Interviewer: A tryptophan stands out at this site, on a helix beside other aromatic side chains and flanking loops. It belongs to a Streptomyces protein containing the N-terminal domain of type I restriction-modification subunit M.

The target sequence is MAVTQQEIENRLWDAADELRVAMPEAQYSSVVFPLMFWKYLSDTWEHTHQTFLKENEDLDLSAEEADEVEYSNYQTFKIPFIFPGTVAESRASWSSILATVAQHGLGQRVRASLQAIESANPDKFSRIFGSMTWTSEAVLPGEVLASVMRTMNRVPQRLAALSARVIRGYSVPSSRCPQR

The starting design, a 73-residue minibinder, is SKEEEIERLIEEVPKADKEFIKKAFELSDFYDEHKNDDSPDVRKKYRKLIDKLFKIFAELVRLSDELEELLDD

This is the structural model for those sequences.
Amino acid sequence: MAVTQQEIENRLWDAADELRVAMPEAQYSSVVFPLMFWKYLSDTWEHTHQTFLKENEDLDLSAEEADEVEYSNYQTFKIPFIFPGTVAESRASWSSILATVAQHGLGQRVRASLQAIESANPDKFSRIFGSMTWTSEAVLPGEVLASVMRTMNRVPQRLAALSARVIRGYSVPSSRCPQR
Amino acid sequence: SKEEEIERLIEEVPKADKEFIKKAFELSDFYDEHKNDDSPDVRKKYRKLIDKLFKIFAELVRLSDELEELLDD
């Protein structure tokens, strides 16, 4: 059974209300909006990525060709890696950072992820996450940030997957490999 | 009918997506303009904008879920 609109709204407010131990309500939006938007972008990107993988599993594409096809024909924005060359999971996505939420330096990793997304998408997301001052431990303890992220993660993950598929349904199978 | 509902949702989901993005930028702009203002009027406006953003987002989630269920045959 699908989650109701009211239930989703309540889950979002539950996550926001956890900030009351660290800041006044007037400042909730400076944290809640960046996190909610980041989660939305991440969920959208990941689902589109899985669609790309499934629809192109039979193609013999090089890594460069696959990346070109994905970003030319499937994704409308980038979620980059934030620590090139590390063996640890380092993509600037909600799921990647949430997997490390118990580790020290959560605020620092969140800030790096949001900055990387803004830098990779200057024409779409320039400054959309705001100042990010709340990623400092002195402003928002990492334990509180972790709790907010865990609570917000209870919002369903299947947001834009279907809309992306519907919008692109007629263009993706006929797209040519951009290597030419 | 099922087909009529799919047709409606195909049009409504992209529309809801655009409204969410539009509201997200509106809130970001409001924050940038008022981040050092702690007056009661600004606090009330923040809560109103956040509430509206949550409503738009929740509607997008609901519509996307419905469309996917109908197409999952």

What kind of evidence do we have?

Designer: Structures and outcomes alike are computed from modelled interfaces, and nothing is measured. Each candidate is compared with the parent sequence, the best so far, and replaces it only by doing better.

Interviewer: What does Val13→Ile/Asp51→Lys/Glu59→Lys/Glu68→Leu do to the binder?

Designer: The starting design has no reliable placement on the target, so these residues have no assignable partners. Predicted affinity is essentially unchanged. The candidate is equally unplaced, and the edits are dropped.

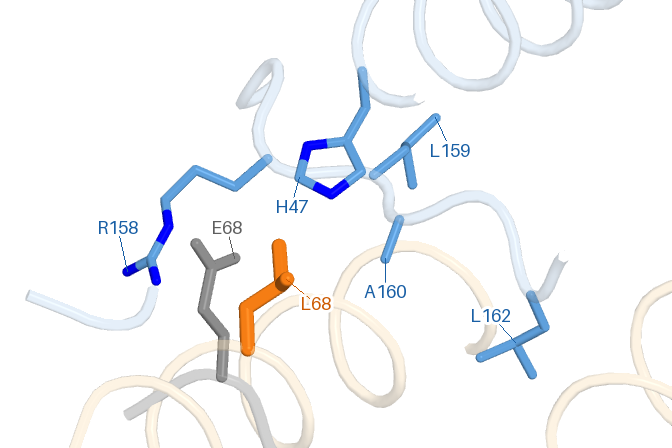
Glu68→Leu near target His47 and Leu159, with the old side chain gray, the new one orange and target residues blue. In every panel, a dashed line is a polar contact in that particular model; the text goes by what most predictions agree on, which may be fewer bonds.

Interviewer: And Asp65→Gln, on the second helix of that unplaced binder?

Designer: Predicted affinity increases greatly, and this becomes the parent sequence. Gln65 rests against target Pro156 and hydrogen-bonds to the backbone of target Gln157. A longer, neutral amide probably reaches this loop more easily and costs less to bury than a carboxylate.

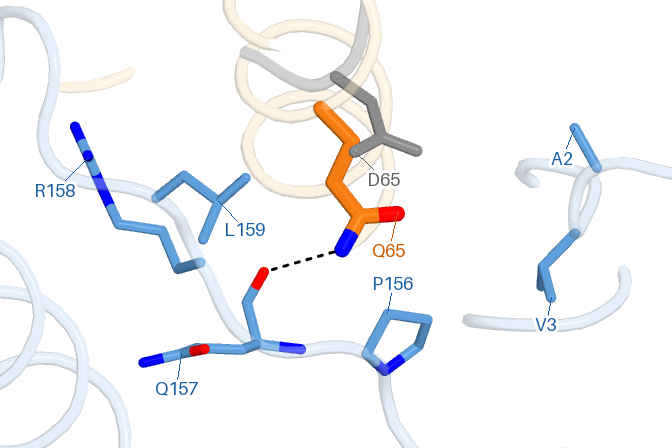
Asp65→Gln beside target Pro156 and Gln157.

Interviewer: What about Leu67→Phe, where the leucine only grazes target Leu162?

Designer: The two are about level by the score, so leucine stays. The ring finds no lasting partner, suggesting that extra bulk has little to fill at this edge.

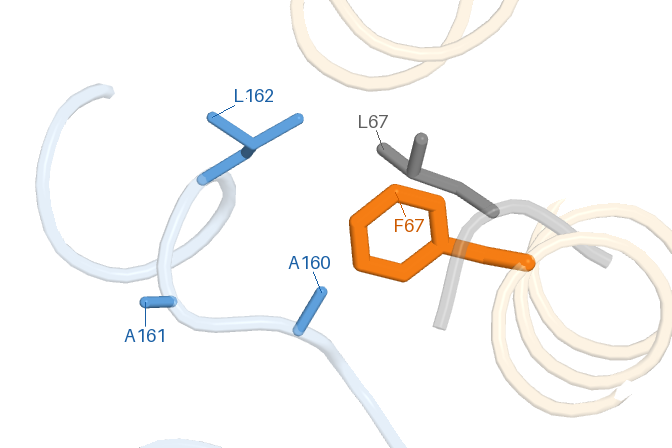
Leu67→Phe near target Ala161 and Leu162.

Interviewer: Where does Asp38→Glu/Lys55→Glu/Ala58→Leu/Leu60→Ala act?

Designer: Asp38, in the binder's loop, brushes target Ala26. On the second helix, Lys55 forms a salt bridge with target Glu9, Ala58 nestles against target Gln5, Ile8 and Glu9, and Leu60 meets target Tyr40 and Arg158. The modelled interaction gets far weaker, with no dependable placement left. Charge repulsion at 55, crowding at 58 and a gap at 60 are all plausible, but cannot be separated.

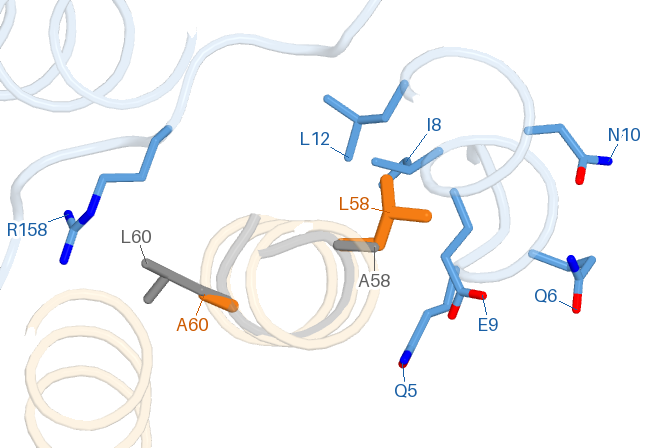
Ala58→Leu/Leu60→Ala laid onto the earlier design's pose, near target Gln5, Ile8, Glu9 and Arg158.

Interviewer: How does Asp17→Lys fare on the first helix?

Designer: The aspartate hydrogen-bonds to target Tyr40, pairs with target Arg158 and touches target Ser163 and Val166. The candidate underperforms badly in silico and no longer docks convincingly. Lysine probably brings an unwelcome positive charge near the arginine, and it cannot accept a hydrogen bond.

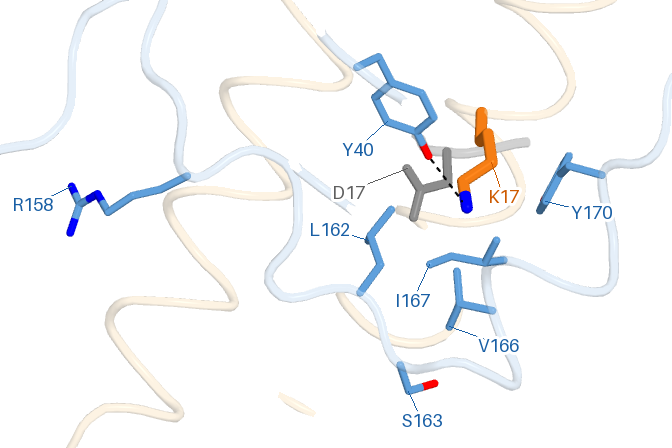
Asp17→Lys near target Tyr40, Arg158, Ser163 and Val166.

Interviewer: Then Tyr46→Lys, on the second helix, where the ring lies against target Ser29?

Designer: It is far superior by the score and becomes the parent sequence. Lys46 hardly reaches that serine. Elsewhere, binder Phe20 gains contact with target Met36, while binder Asp17 loses its salt bridge. Removing the ring may let the helices settle differently, but the contacts do not clearly explain the gain.

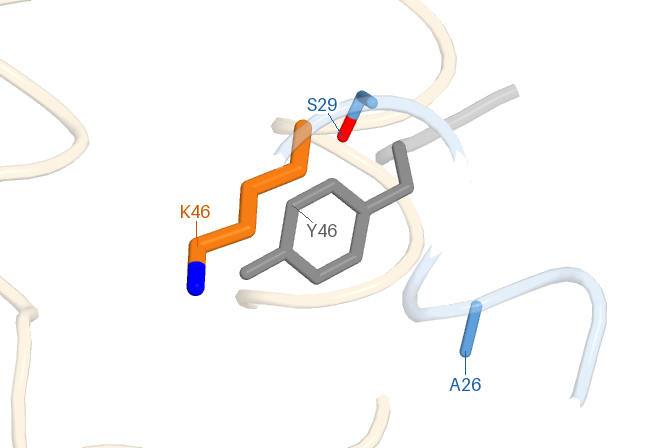
Tyr46→Lys near target Ala26 and Ser29.

Interviewer: What happens with Phe20→Asp?

Designer: This first-helix ring sits among target Met36, Phe37 and Tyr40. Predicted affinity decreases sharply, and the binder's placement becomes uncertain. A short, charged side chain presumably leaves that hydrophobic patch uncovered and is costly to strip of water.

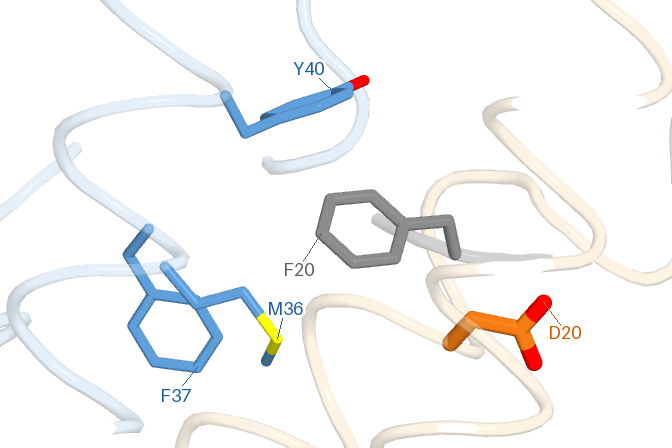
Phe20→Asp beside target Met36, Phe37 and Tyr40.

Interviewer: And Arg47→Phe, where the arginine lies on the target's tryptophan, Trp13, and forms a salt bridge with target Glu25?

Designer: The modelled interaction holds about steady, so arginine stays. Phenylalanine keeps the tryptophan contact without the salt bridge. Covering the indole may matter more than the charge pair, or aromatic contact may offset its loss.

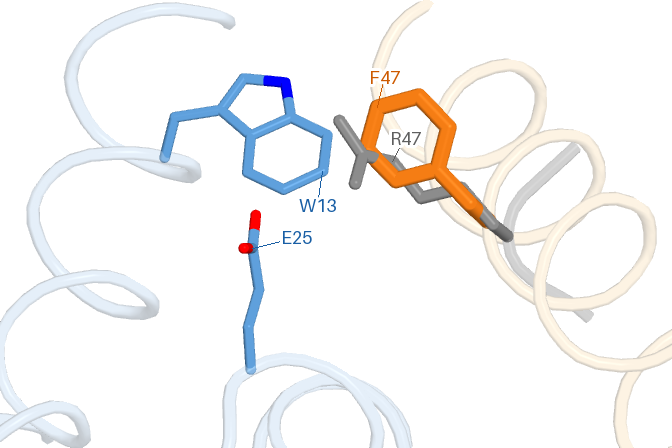
Arg47→Phe beside target Trp13 and Glu25.

Interviewer: What about Ile50→Leu, a swap of isomers against target Ser29 and Phe33?

Designer: The candidate is inferior by the score. Leucine keeps target Ser29 but trades Phe33 for Trp13, and the binder's first helix loses contacts with target Ile167 and Tyr170. Isoleucine branches closer to the backbone, which may suit this space better.

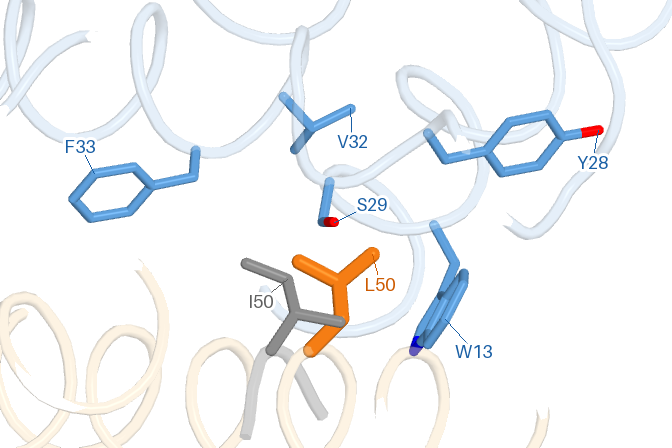
Ile50→Leu among target Trp13, Ser29 and Phe33.

Interviewer: How about Arg62→Tyr, where the arginine leans on target Gln5?

Designer: Predicted affinity hardly moves, and the edit is not kept. Tyrosine touches target Thr4 as well as Gln5, so this rim position seems to accept either large side chain.

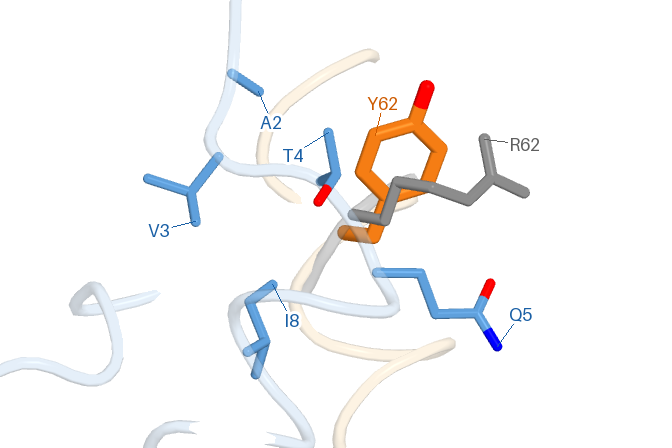
Arg62→Tyr beside target Thr4 and Gln5.

Interviewer: What does Leu27→Tyr/Ser28→Val/Arg47→Phe/Val61→Asp involve?

Designer: Leu27 and Ser28 touch target Phe33, and the serine also hydrogen-bonds to target Arg176 and the Ile128 backbone. Arg47 meets target Trp13 and Glu25, while Val61 fits against target Ile8, Val155 and Pro156. The modelled interaction gets weaker. Tyr27 gains hydrogen bonds to target Ser29, but Val28 loses the serine's bonds, and Asp61 retains only target Ile8. Arg47→Phe was neutral alone, so I suspect the lost hydroxyl or the charge in a nonpolar spot, though neither is isolated.

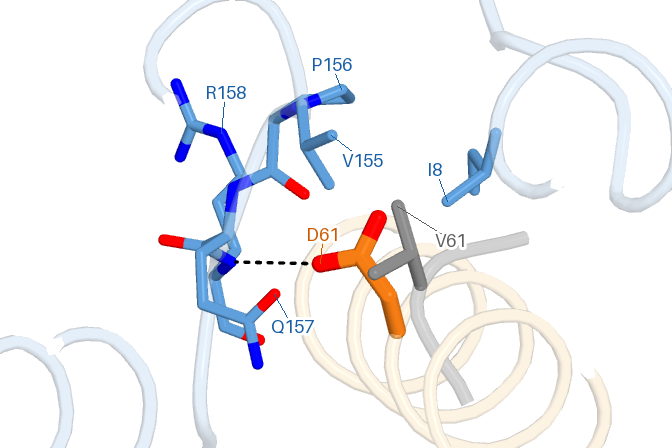
Val61→Asp near target Ile8, Val155 and Pro156.

Interviewer: And Ala24→Ser/Leu27→Tyr/Asp32→Asn/Glu68→Tyr?

Designer: Ala24 touches target Phe33 and Phe37, Leu27 touches target Phe33, Asp32 pairs with target Arg127 and Arg176, and Glu68 lies on target Leu159. This candidate outperforms the parent sequence in silico and replaces it.

The binder shifts, and its Asp17 regains the salt bridge to target Arg158. Ser24 keeps both rings, Tyr27 hydrogen-bonds to target Ser29, and Asn32 bonds to the target's Arg127 backbone. Tyr68 spreads over target His47, Leu159 and Leu162 and bonds to the Ala160 backbone. The tyrosines may help by combining surface coverage with hydrogen bonding, but the credit belongs to the set.

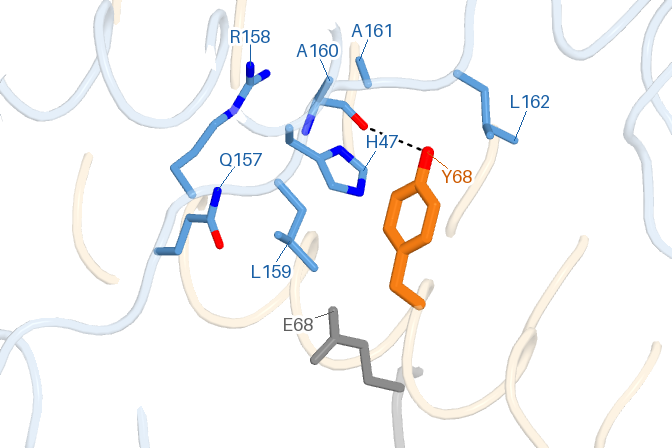
Glu68→Tyr among target His47, Leu159, Ala160 and Leu162.

Interviewer: What of Pro14→Thr, at a first-helix position with no persistent target partner?

Designer: It is a near tie by the score, and proline stays. Threonine reaches target Tyr170, but that peripheral contact apparently adds little.

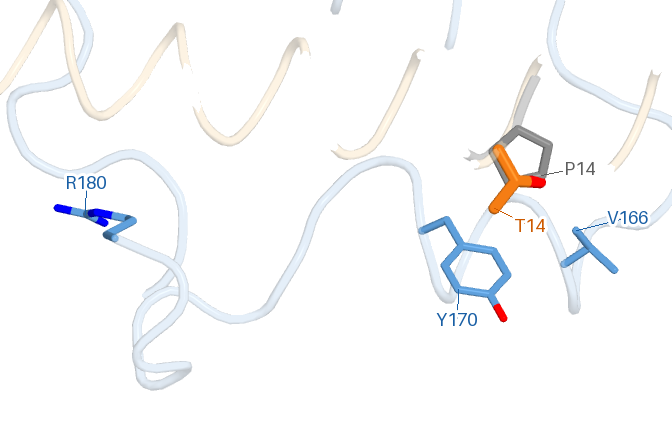
Pro14→Thr near target Val166 and Tyr170.

Interviewer: How does Glu7→Asp/Ile10→Glu/Ala58→Gln/Tyr68→Leu turn out?

Designer: Glu7 has no regular partner, Ile10 touches target Leu162, Ala58 sits against target Gln5, Ile8 and Glu9, and Tyr68 covers target His47 and the Leu159 loop. There is a steep decrease in predicted affinity, and no trustworthy docking remains. Both candidates that enlarge Ala58 share this fate, which hints at crowding. However, a charge at 10 or the missing ring at 68 could equally be responsible.

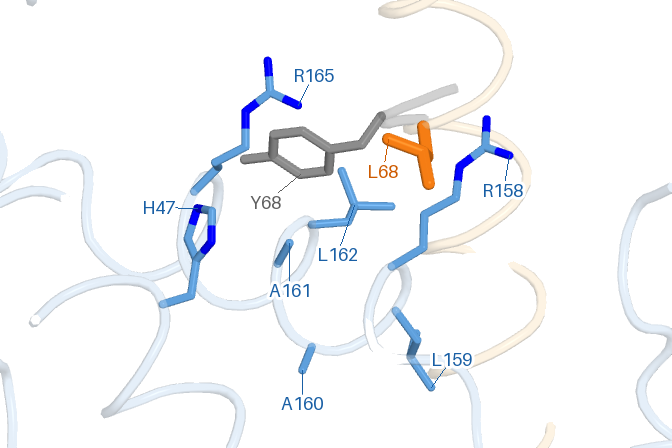
Tyr68→Leu near target His47, Leu159, Ala160 and Leu162.

Interviewer: And the reversal Ser24→Ala, against target Phe33 and Phe37?

Designer: The candidate performs about the same in silico, so serine remains. Alanine touches the same two rings. The hydroxyl seems dispensable, suggesting that the earlier gain comes from the other edits in that set.

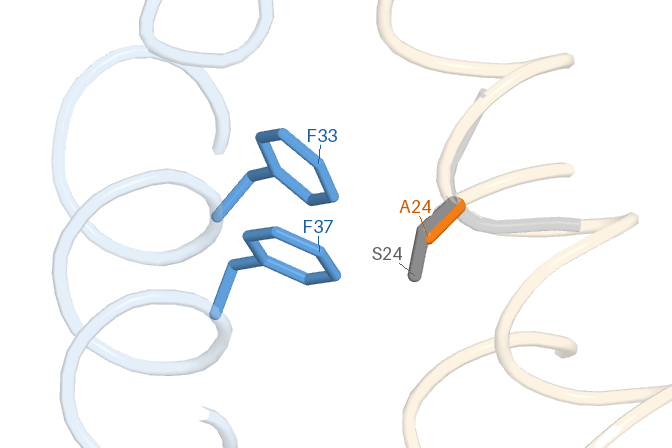
Ser24→Ala beside target Phe33 and Phe37.

Interviewer: What does Asp17→Ile do, given the aspartate's bonds to target Tyr40 and Arg158?

Designer: The modelled interaction gets much weaker, and the binder has no settled position. Isoleucine can make neither bond. Taken with the lysine result, this suggests a need for a short, polar hydrogen-bond acceptor.

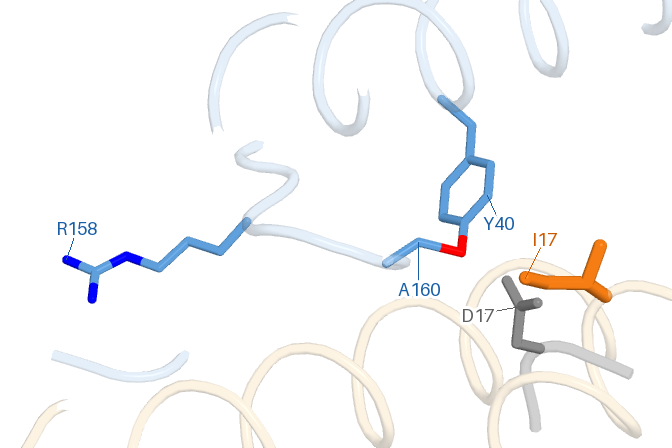
Asp17→Ile near target Tyr40 and Arg158.

Interviewer: And Glu7→Arg/Asp17→Asn/Ile21→Val/Val61→Phe?

Designer: Glu7 is unengaged, Asp17 holds target Tyr40 and Arg158, Ile21 touches target Phe37 and Tyr40, and Val61 meets target Ile8, Pro156 and Arg158. Predicted affinity decreases, though the binder stays docked. Arg7 bonds to the target's Tyr170 backbone, and Asn17 keeps the hydrogen bond but not the salt bridge. Val21 loses target Phe37, while Phe61 leaves target Ile8 and contacts Val155, Pro156 and Leu159. Binder Gln65 also loses its loop hydrogen bond. Any of these losses could contribute.

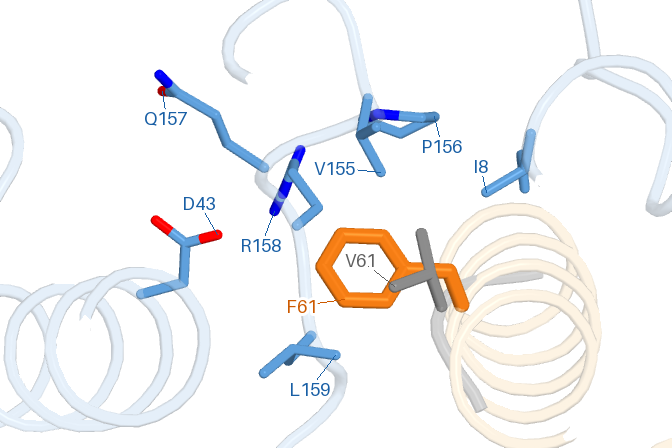
Val61→Phe near target Ile8, Val155, Pro156 and Leu159.

Interviewer: What about Ile6→Met, early in the first helix, where isoleucine has no stable target contact?

Designer: Predicted affinity stays much as it is, and the edit is left out. Methionine finds no steady partner either, probably because this position lies outside the interface.

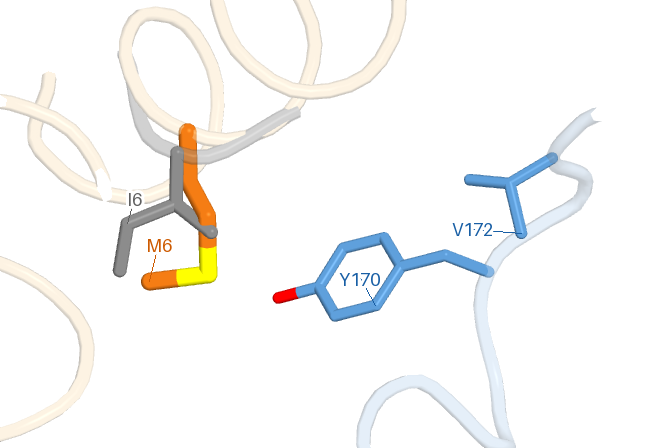
Ile6→Met near target Tyr170 and Val172.

Interviewer: Which design comes out best overall?

Designer: The one carrying Ala24→Ser/Leu27→Tyr/Asp32→Asn/Tyr46→Lys/Asp65→Gln/Glu68→Tyr. It far outperforms the start in silico, with a confidently modelled interface.

Its sequence is SKEEEIERLIEEVPKADKEFIKKSFEYSDFYNEHKNDDSPDVRKKKRKLIDKLFKIFAELVRLSQELYELLDD

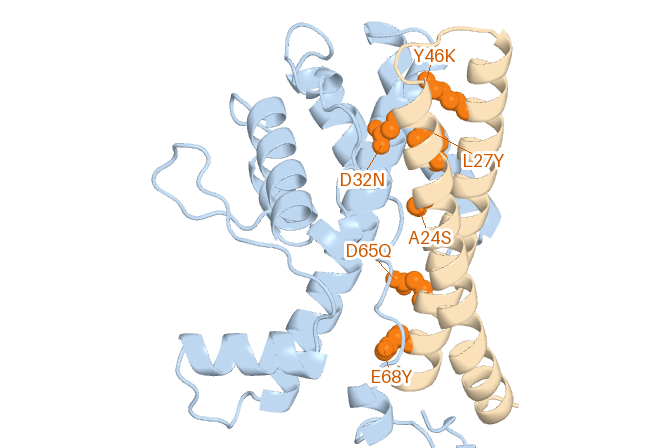
The whole final complex, with the target pale blue, the binder pale orange and side chains that differ from the start as orange spheres.

Interviewer: So what does this target want from a binder?

Designer: The predictions favor a hydrophobic center. Binder Phe20, Ile21, Ile50 and Leu53 cover the target's Phe33, Met36, Phe37 and Tyr40 patch. Binder Phe54 and Phe57, never edited, extend that cover to target Leu12, and either arginine or phenylalanine at binder position 47 can lie on target Trp13.

Around that center, they favor binder Asp17 facing target Tyr40 and Arg158, Gln65 bonding to the target's loop backbone, and lysine over tyrosine at 46. Evidence from combined edits also supports tyrosines at 27 and 68, serine at 28, lysine at 55, alanine at 58 and valine at 61. Positions 6, 14, 62 and 67 tolerate the replacements tried, and 24 takes serine or alanine.

The predictions argue against aspartate at 20, lysine or isoleucine at 17, and leucine at 50. More tentatively, they discourage bulk at 58 and either a charge or a large ring at 61.